Fitting a nanobody to a bacterial transglutaminase-like protein

A surface that mixes aspartates with nonpolar side chains and exposed loop backbone poses a chemical problem: a binder must cover the oily parts while compensating the polar groups for the water they lose. Here that surface belongs to a bacterial transglutaminase-like domain-containing protein, and the binder is a 122-residue nanobody.

Target sequence: MLVRKRHPTAADLGLTAEEARLLRPLSTPWRIQEFLVGLSANFEDQGDTLRSVRGVLRHRRAHCIEAAFTAACALWLHGEPPLLMDLVAKGDSDHVIALFRRNGCWGAISKSNHVWLRWRDPVYRNLRELAMSYFHEYANDDRRKTLRTHSDAVDLRQFDIEDWVTNEDDCWDVGAALDDAPHHRLITPAQTRTLMPRDDMEMRADDLVQYESADRKRARRY

Starting nanobody: EVQLVESGGGLVQPGRSLTLSCAASGFKFEGYRTGWYRQAPGKQRELVALIFFKRTTYADSVKGRFTISRDNAKNSIYLQMNSLRPEDTALYYCAKGKYFSRYDEEEDFEYWGQGTQVTVSS

Predicted starting complex, target first:
């Protein structure tokens, strides 16, 4: 069996010995999730970033897309494809998750400041099911449920490692590709018009965050 | 603090050209959907042109006449308006979209400039 032919080495990914030492122990999706939850929030005080895996490991901070790159890299290092999915919201920020499969079902590694937009056990038969598992809790400050579409699984192997793993700058080419990927509607326009608003208890639950910030709008979106 | 400052508006004759500029501080244009909306008297604000990284989008009414561009070094975007018509008369607003947002409706933009007036008349 030639499993290592599917496995990039740390050197194949351009990783330094120190970066490899951080990622090699992350041999399961849950260990990757725990690592990412342990990083600081990236509130981007100097404007938003899109750091590579190297940037994340160097700064020990990540927002959802940066964390997703890091998760995808760790999955790939351990022989799983580096797949991302974009969850797209109207009047709200998108959320990007890393995908993995077990026994034909999808799960997700997801870093979020909020309780609701995090880890998903691999129990979803398709990407639509997985995306919809976030639906009722994906909302804005106006009590509106905002999730509308999900992307195809985006395979980061289509990019050079210098684009998203070792890049010393922001990975805008990869960000643009996530934006350009085919997306699929979760609910119809008619259904959108009839959604009920979140109630007071649901809105108060959104105040439970992992990372506090003086800018509550910024903290709420991460 | 995020700021957007438009300039370059004015009074021009039909068929002439005009270039609008928008300089930004507090964020880098490259990472966001940014661009131009306009509002004519008595009408709703409408999309004119957007740029995100290397991609551009135009309203049908301006395609082939207007060109949006970005200068990353000056952190500025521009709207080159050729073959101007009286119906292009409006207050033109520079706008910045929310981070990593695919939608381009008014509610999907979080910062707006004060606007620069363009008047096309004889």
């Amino acid at each position: 069996m030639l499993v290592r032919k599917r496995h990039p080495t740390a050197a194949d990914l351009g990783l330094t010995a120190e970066e490899a030492r951080l990622l090699r122990p992350l041999s399961t999706p849950w260990r990757i999730q725990e690592f990412l939850v342990g990083l600081s929030a990236n509130f981007e005080d100097q404007g938003d970033t899109l750091r590579s895996v190297r940037g994340v490991l160097r700064h020990r901070r990540a927002h959802c897309i940066e964390a997703a790159f890091t998760a995808a890299c760790a999955l790939w290092l351990h022989g799983e494809p580096p797949l991302l999915m974009d969850l797209v919201a109207k009047g709200d920020s998108d959320h990007v998750i890393a995908l993995f499969r077990r026994n034909g079902c999808w799960g997700a590694i997801s870093k979020s400041n909020h309780v609701w937009l995090r880890w998903r056990d691999p129990v979803y038969r398709n990407l639509r099911e997985l995306a919809m598992s976030y639906f009722h809790e994906y909302a804005n400050d106006d009590r509106r449920k905002t999730l509308r579409t999900h992307s195809d699984a985006v395979d980061l192997r289509q990019f050079d490692i210098e684009d998203w793993v070792t890049n010393e700058d922001d990975c805008w080419d990869v960000g643009a590709a996530l934006d350009d990927a085919p997306h699929h509607r979760l609910i119809t326009p008619a259904q959108t018009r009839t959604l009920m608003p979140r109630d007071d208890m649901e809105m108060r639950a959104d105040d439970l965050v992992q990372y506090e910030s003086a800018d509550r709008k910024r903290a709420r979106r991460y | 603090e995020v700021q957007l400052v438009e300039s370059g508006g004015g009074l021009v004759q039909p068929g002439r050209s005009l270039t609008l500029s928008c300089a930004a501080s507090g964020f880098k244009f490259e990472g966001y959907r940014t661009g131009w909306y306009r509002q004519a008297p008595g009408k709703q604000r409408e999309l004119v042109a957007l740029i995100f990284f290397k991609r551009t989008t135009y309203a049908d009414s301006v395609k082939g006449r207007f060109t949006i561009s970005r200068d990353n070094a000056k952190n500025s975007i521009y709207l080159q308006m050729n073959s101007l018509r009286p119906e292009d008369t409006a207050l033109y607003y520079c706008a910045k979209g929310k981070y990593f947002s695919r939608y381009d409706e008014e509610e999907d933009f979080e910062y707006w400039g004060q606007g620069t007036q363009v008047t096309v008349s004889s």

All structures and binding outcomes here are computer predictions, not measurements. Residues are numbered sequentially along each chain, not by an antibody scheme. Each candidate is built on the current lead, the best design so far, and compared with it.

In the starting design, Phe53 of the binder's CDR2 loop rests against Trp172, Asp173 and Ala176 on a target helix. Does F53E compromise predicted binding? Yes, severely. No reliable bound arrangement emerges, so the new contacts are unknown. Glutamate probably removes nonpolar cover from the helix while bringing a negative charge close to target Asp173.

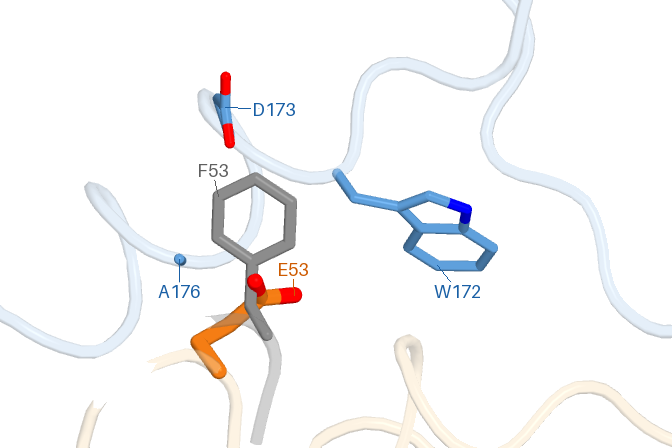
F53E beside target Trp172, Asp173 and Ala176, with the old side chain in gray, the new one in orange and target residues in blue. Each close-up shows one of several predicted models, with close polar atoms joined by dashes; the text follows the consensus of the predictions, so the two can differ.

Binder Glu110, in CDR3, has no consistent contact with the target. Could E110Q boost affinity? No, it is predicted to reduce binding, and the nanobody cannot be placed with confidence. The contacts do not explain why removing this charge matters.

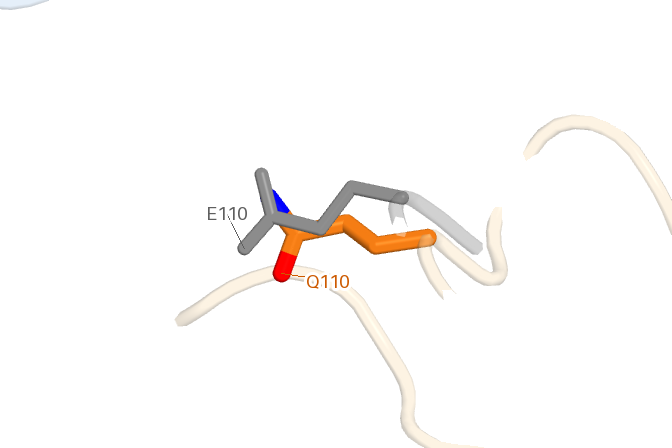
E110Q, with no target residue near enough to show.

Binder Phe29, in CDR1, makes no lasting target contact. Tyr99, in CDR3, lies against target Asp48, His63, Ile65 and Trp172, and hydrogen-bonds to His63 and the Thr49 backbone. Does F29I+Y99F raise, lower or preserve predicted binding? It roughly preserves it, and the starting design remains the current lead.

Binder Ile29 also stays out of steady contact. Phe99 keeps the packing but loses the hydrogen bonds, and binder Tyr32 loses its bond to the target Asp48 backbone. The ring at 99 may matter more than its hydroxyl, although the two substitutions could offset each other.

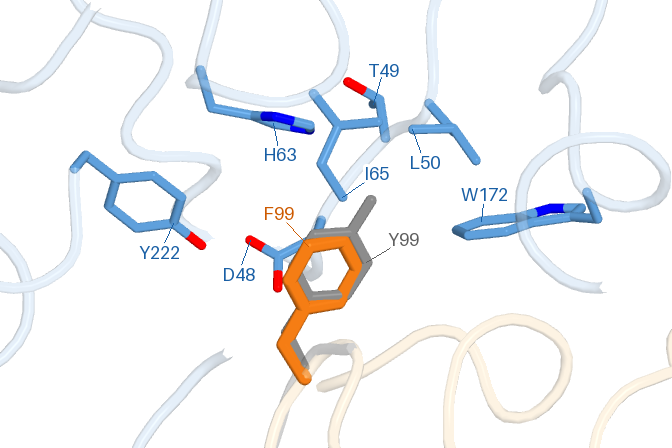
Y99F among target residues including Asp48, Thr49, His63, Ile65 and Trp172.

Binder Arg55, in CDR2, forms a salt bridge with target Asp180. Does R55E help or hurt? It hurts predicted binding badly, leaving no dependable model of the complex. Reversing the charge likely turns attraction to this acidic helix into repulsion.

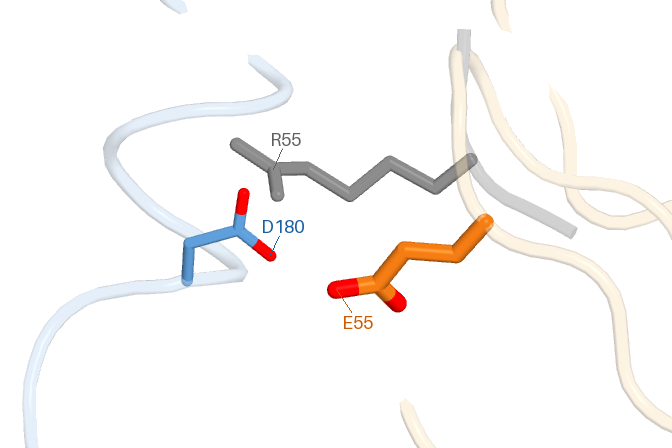
R55E beside target Asp180.

Binder Tyr99 still sits among target Asp48, Thr49, His63, Ile65 and Trp172, while binder Glu110 lacks a regular partner. Does Y99F+E110Q compromise binding relative to the current lead? No, it is a predicted improvement, and both substitutions are carried forward.

Phe99 now touches target Asp48, Trp172 and Arg221, and its backbone hydrogen-bonds to target Ser93. Elsewhere, binder Phe100 leaves target Val96, binder Glu107 loses its salt bridge to target Arg144, and binder Asp108 loses its bond to the target Gly91 backbone. Since E110Q alone is unfavorable and Y99F with F29I is neutral, the effects appear to depend on context. CDR3 may settle differently, but the contacts give no clear account of the gain.

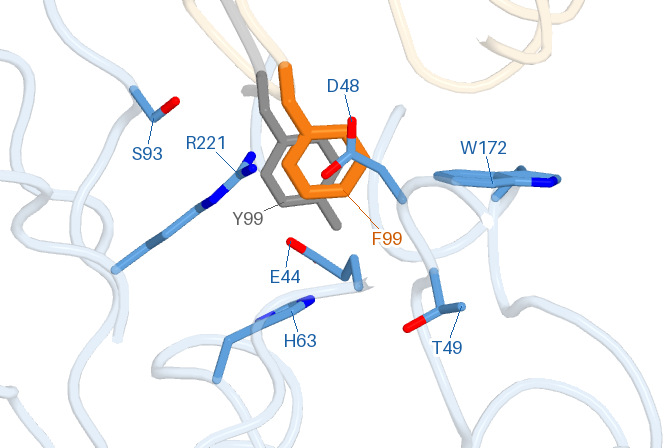
Y99F with nearby target residues including Asp48, His63, Ser93, Trp172 and Arg221.

In the new lead, binder Arg55 both leans on target Asp180 and pairs with its charge. Could R55I boost affinity? No, binding is expected to weaken. Ile55 still touches Asp180 but cannot form the salt bridge. Binder Arg102 also loses its bridge to target Asp179, although binder Asp108 regains its bond to target Gly91. Packing alone seems a poor replacement for positive charge here.

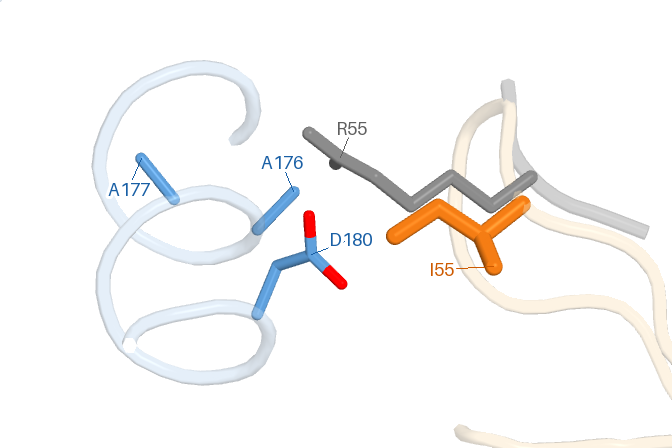
R55I near target Ala176, Ala177 and Asp180.

Binder Phe53 still covers target Trp172, Asp173 and Ala176. Does F53L raise, lower or preserve predicted binding? It raises it, and this candidate becomes the current lead.

Leu53 keeps target Trp172 and Ala176 and gives up Asp173. Binder Glu30 gains a hydrogen bond to target Trp172, and binder Lys54 now reaches target Ala176. Taken with the glutamate result, this suggests that the position needs a nonpolar side chain, and that a smaller one lets its neighbors approach the helix.

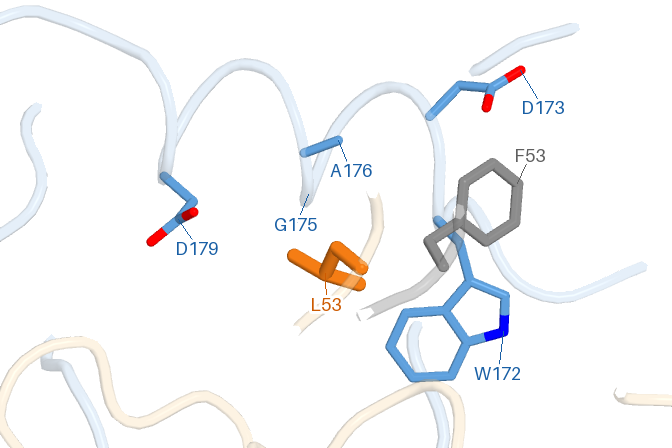
F53L beside target Trp172, Asp173, Gly175, Ala176 and Asp179.

Binder Gly31, in CDR1, only grazes target Trp172. Binder Arg102, in CDR3, lies against target Val88, Asp179 and His183, holds Asp179 by a salt bridge and a hydrogen bond, and bonds through its own backbone to target Asp94. Does G31Y+R102Y help or hurt? It hurts predicted binding greatly.

No trustworthy bound structure results. Losing arginine's charge is a plausible cause, but tyrosine in place of glycine could also crowd CDR1, and the two effects cannot be separated.

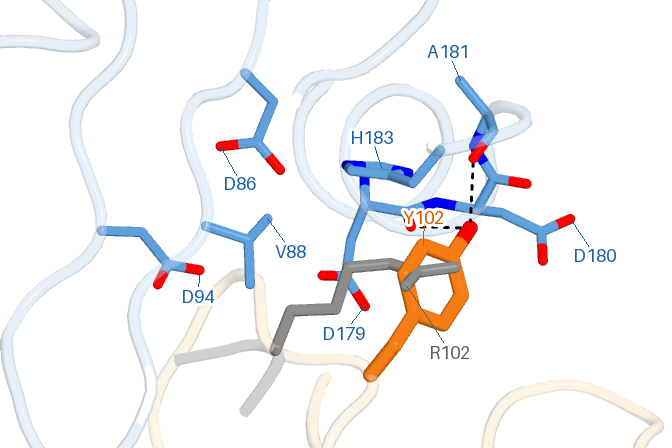
R102Y among target residues including Val88, Asp94, Asp179 and His183.

Binder Phe52, in CDR2, rests on target Asp179, the salt-bridge partner of binder Arg102. Does F52H+R102D compromise predicted binding? Yes, by a wide margin, and the nanobody's position becomes uncertain. Aspartate at 102 would face the target's own carboxylates, while histidine makes position 52 more polar. Both candidates lacking Arg102 fare poorly, which suggests it matters, but neither tests it alone.

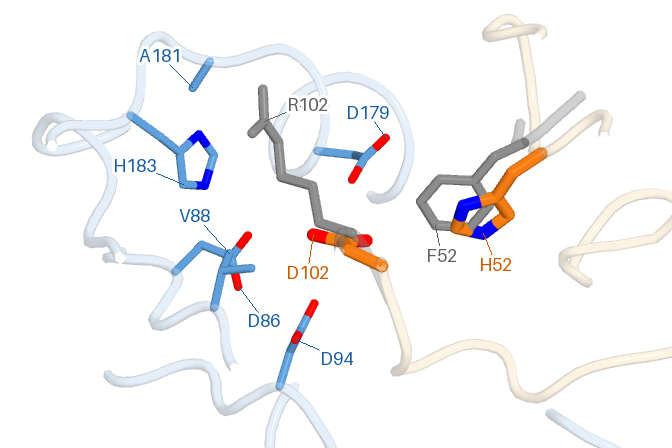
F52H+R102D near target residues including Asp86, Val88, Asp94, Asp179 and His183.

Binder Lys98, in CDR3, runs along target Gly91 and Asp92 and hydrogen-bonds to the Gly91 backbone. Could K98P boost affinity? No, predicted binding falls sharply.

Pro98 touches only Asp92. Binder Tyr103 loses its backbone bond to target Gly91, and binder Lys54 leaves target Ala176. New salt bridges from binder Lys28 and Arg33 to target Asp170 and Asp179, respectively, do not compensate. Proline has no charge, donates no hydrogen bond and restricts the backbone, any of which could spoil the fit between the loops.

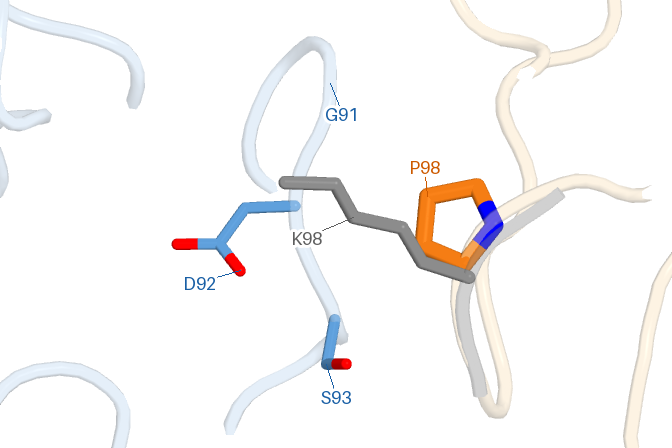
K98P beside target Gly91, Asp92 and Ser93.

Binder Phe109, in CDR3, has no persistent target contact. Does F109M raise, lower or preserve predicted binding? It raises it, and the substitution joins the current lead.

Met109 has no regular target partner either. However, binder Tyr32 regains its bond to the target Asp48 backbone and binder Glu105 settles against target Lys90, while binder Tyr103 leaves target Ala89. The benefit is presumably indirect, perhaps because flexible methionine lets the loops adjust.

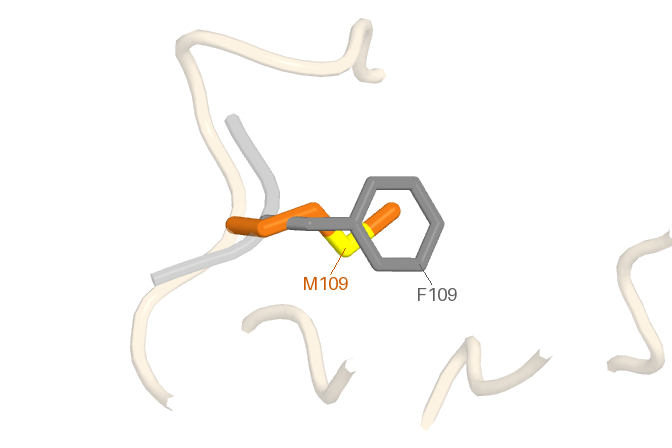
F109M, with no target residue close enough to appear.

Binder Arg55 now forms salt bridges with target Asp179 and Asp180 and hydrogen-bonds to the Asp179 backbone. Does R55T help or hurt? It hurts predicted binding. Thr55 scarcely reaches either aspartate, and binder Phe99 loses a contact with target His63. Acidic, nonpolar and small polar replacements all fall short, suggesting that this position needs arginine's positive charge and reach.

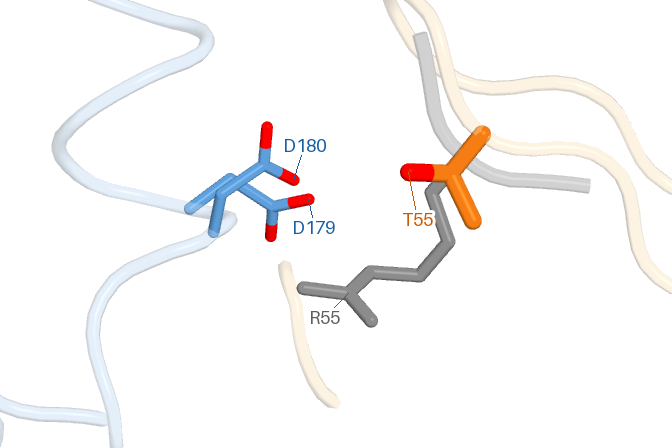
R55T beside target Asp179 and Asp180.

Binder Ser101, in CDR3, hydrogen-bonds to the backbone of target Asp92. Does S101G compromise predicted binding? Yes, very substantially.

Gly101 only brushes target Asp92 and Asp94. The backbone bonds from binder Arg102 to target Asp94 and from binder Tyr103 to target Gly91 disappear as well. Serine probably anchors this stretch of CDR3, whereas glycine removes the hydroxyl and loosens the chain.

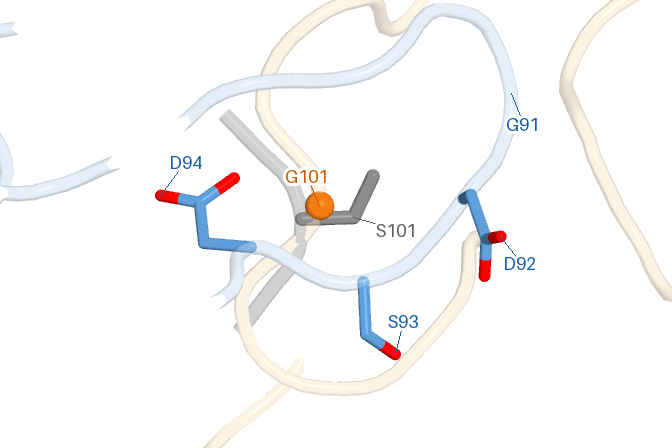
S101G beside target Gly91, Asp92, Ser93 and Asp94.

Binder Glu105, in CDR3, lies against target Lys90 and forms a salt bridge with it. Could E105D boost affinity? No, predicted binding stays about level, and the current lead keeps glutamate. The shorter Asp105 loses the packing but retains the bridge, so charge seems to matter more than length.

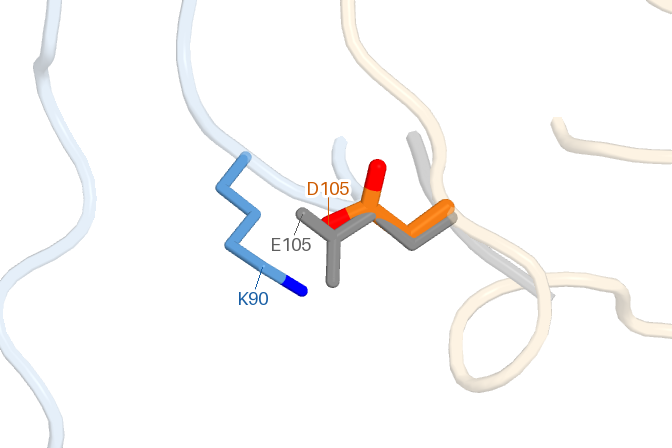
E105D beside target Lys90.

Binder Tyr32, in CDR1, hydrogen-bonds to the target Asp48 backbone, while binder Lys98 bonds to the target Gly91 backbone and touches Asp92. Does Y32Q+K98Q raise, lower or preserve predicted binding? It lowers it steeply.

Gln32 touches and hydrogen-bonds to target Asp48, but Gln98 makes only glancing contact with the target loop. Binder Glu30 loses its bond to target Trp172, and binder Lys54 loses target Asp173 and Ala176. The K98P result makes the missing lysine a reasonable suspect, though Y32Q may contribute.

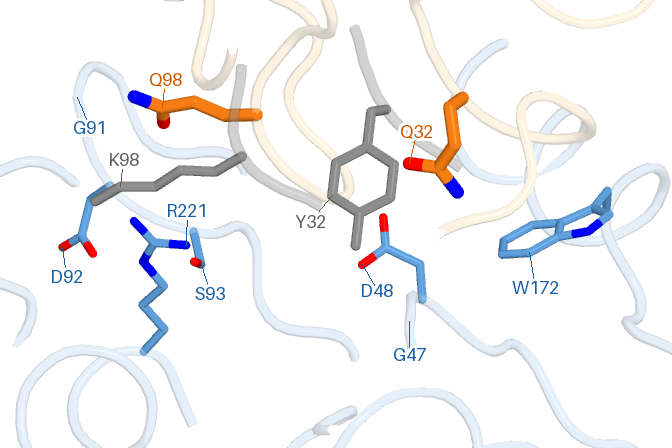
Y32Q+K98Q near target residues including Asp48, Gly91, Asp92 and Trp172.

The best design overall is F53L+Y99F+F109M+E110Q. It is predicted to bind far better than the starting nanobody, and its interface is modelled with confidence.

Final nanobody: EVQLVESGGGLVQPGRSLTLSCAASGFKFEGYRTGWYRQAPGKQRELVALIFLKRTTYADSVKGRFTISRDNAKNSIYLQMNSLRPEDTALYYCAKGKFFSRYDEEEDMQYWGQGTQVTVSS

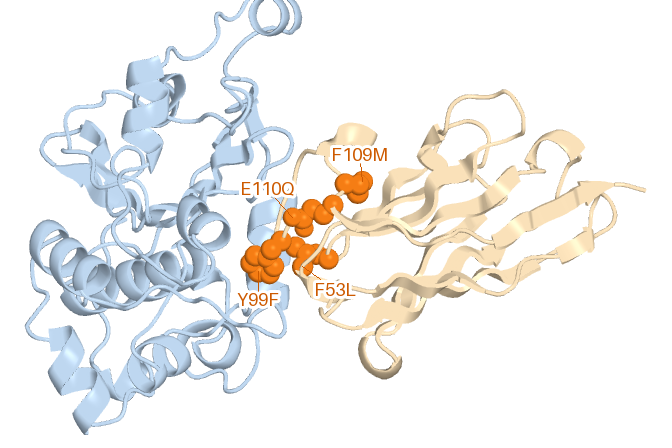
The whole final complex, with the target in pale blue, the binder in pale orange and the side chains of F53L+Y99F+F109M+E110Q as orange spheres.

Along the target helix from Trp172 to Asp180, the predictions favor nonpolar cover bordered by positive charge. On the binder, that means leucine at 53 and arginine at 55, with less direct support for arginine at 102. Along the target loop from Lys90 to Asp94, they favor hydrogen bonds to the backbone from binder Lys98 and Ser101. Binder Phe99, Phe100 and Tyr103 supply aromatic packing, though the latter two are untested. Acidic binder residues at 105, 107 and 108 pair with target Lys90, and either acid serves at 105.

The predictions argue against acids at binder positions facing the helix, shorter neutral residues at 55, proline at 98 and glycine at 101. Away from direct contact, they favor methionine at 109, and they support glutamine at 110 only in the company of Phe99.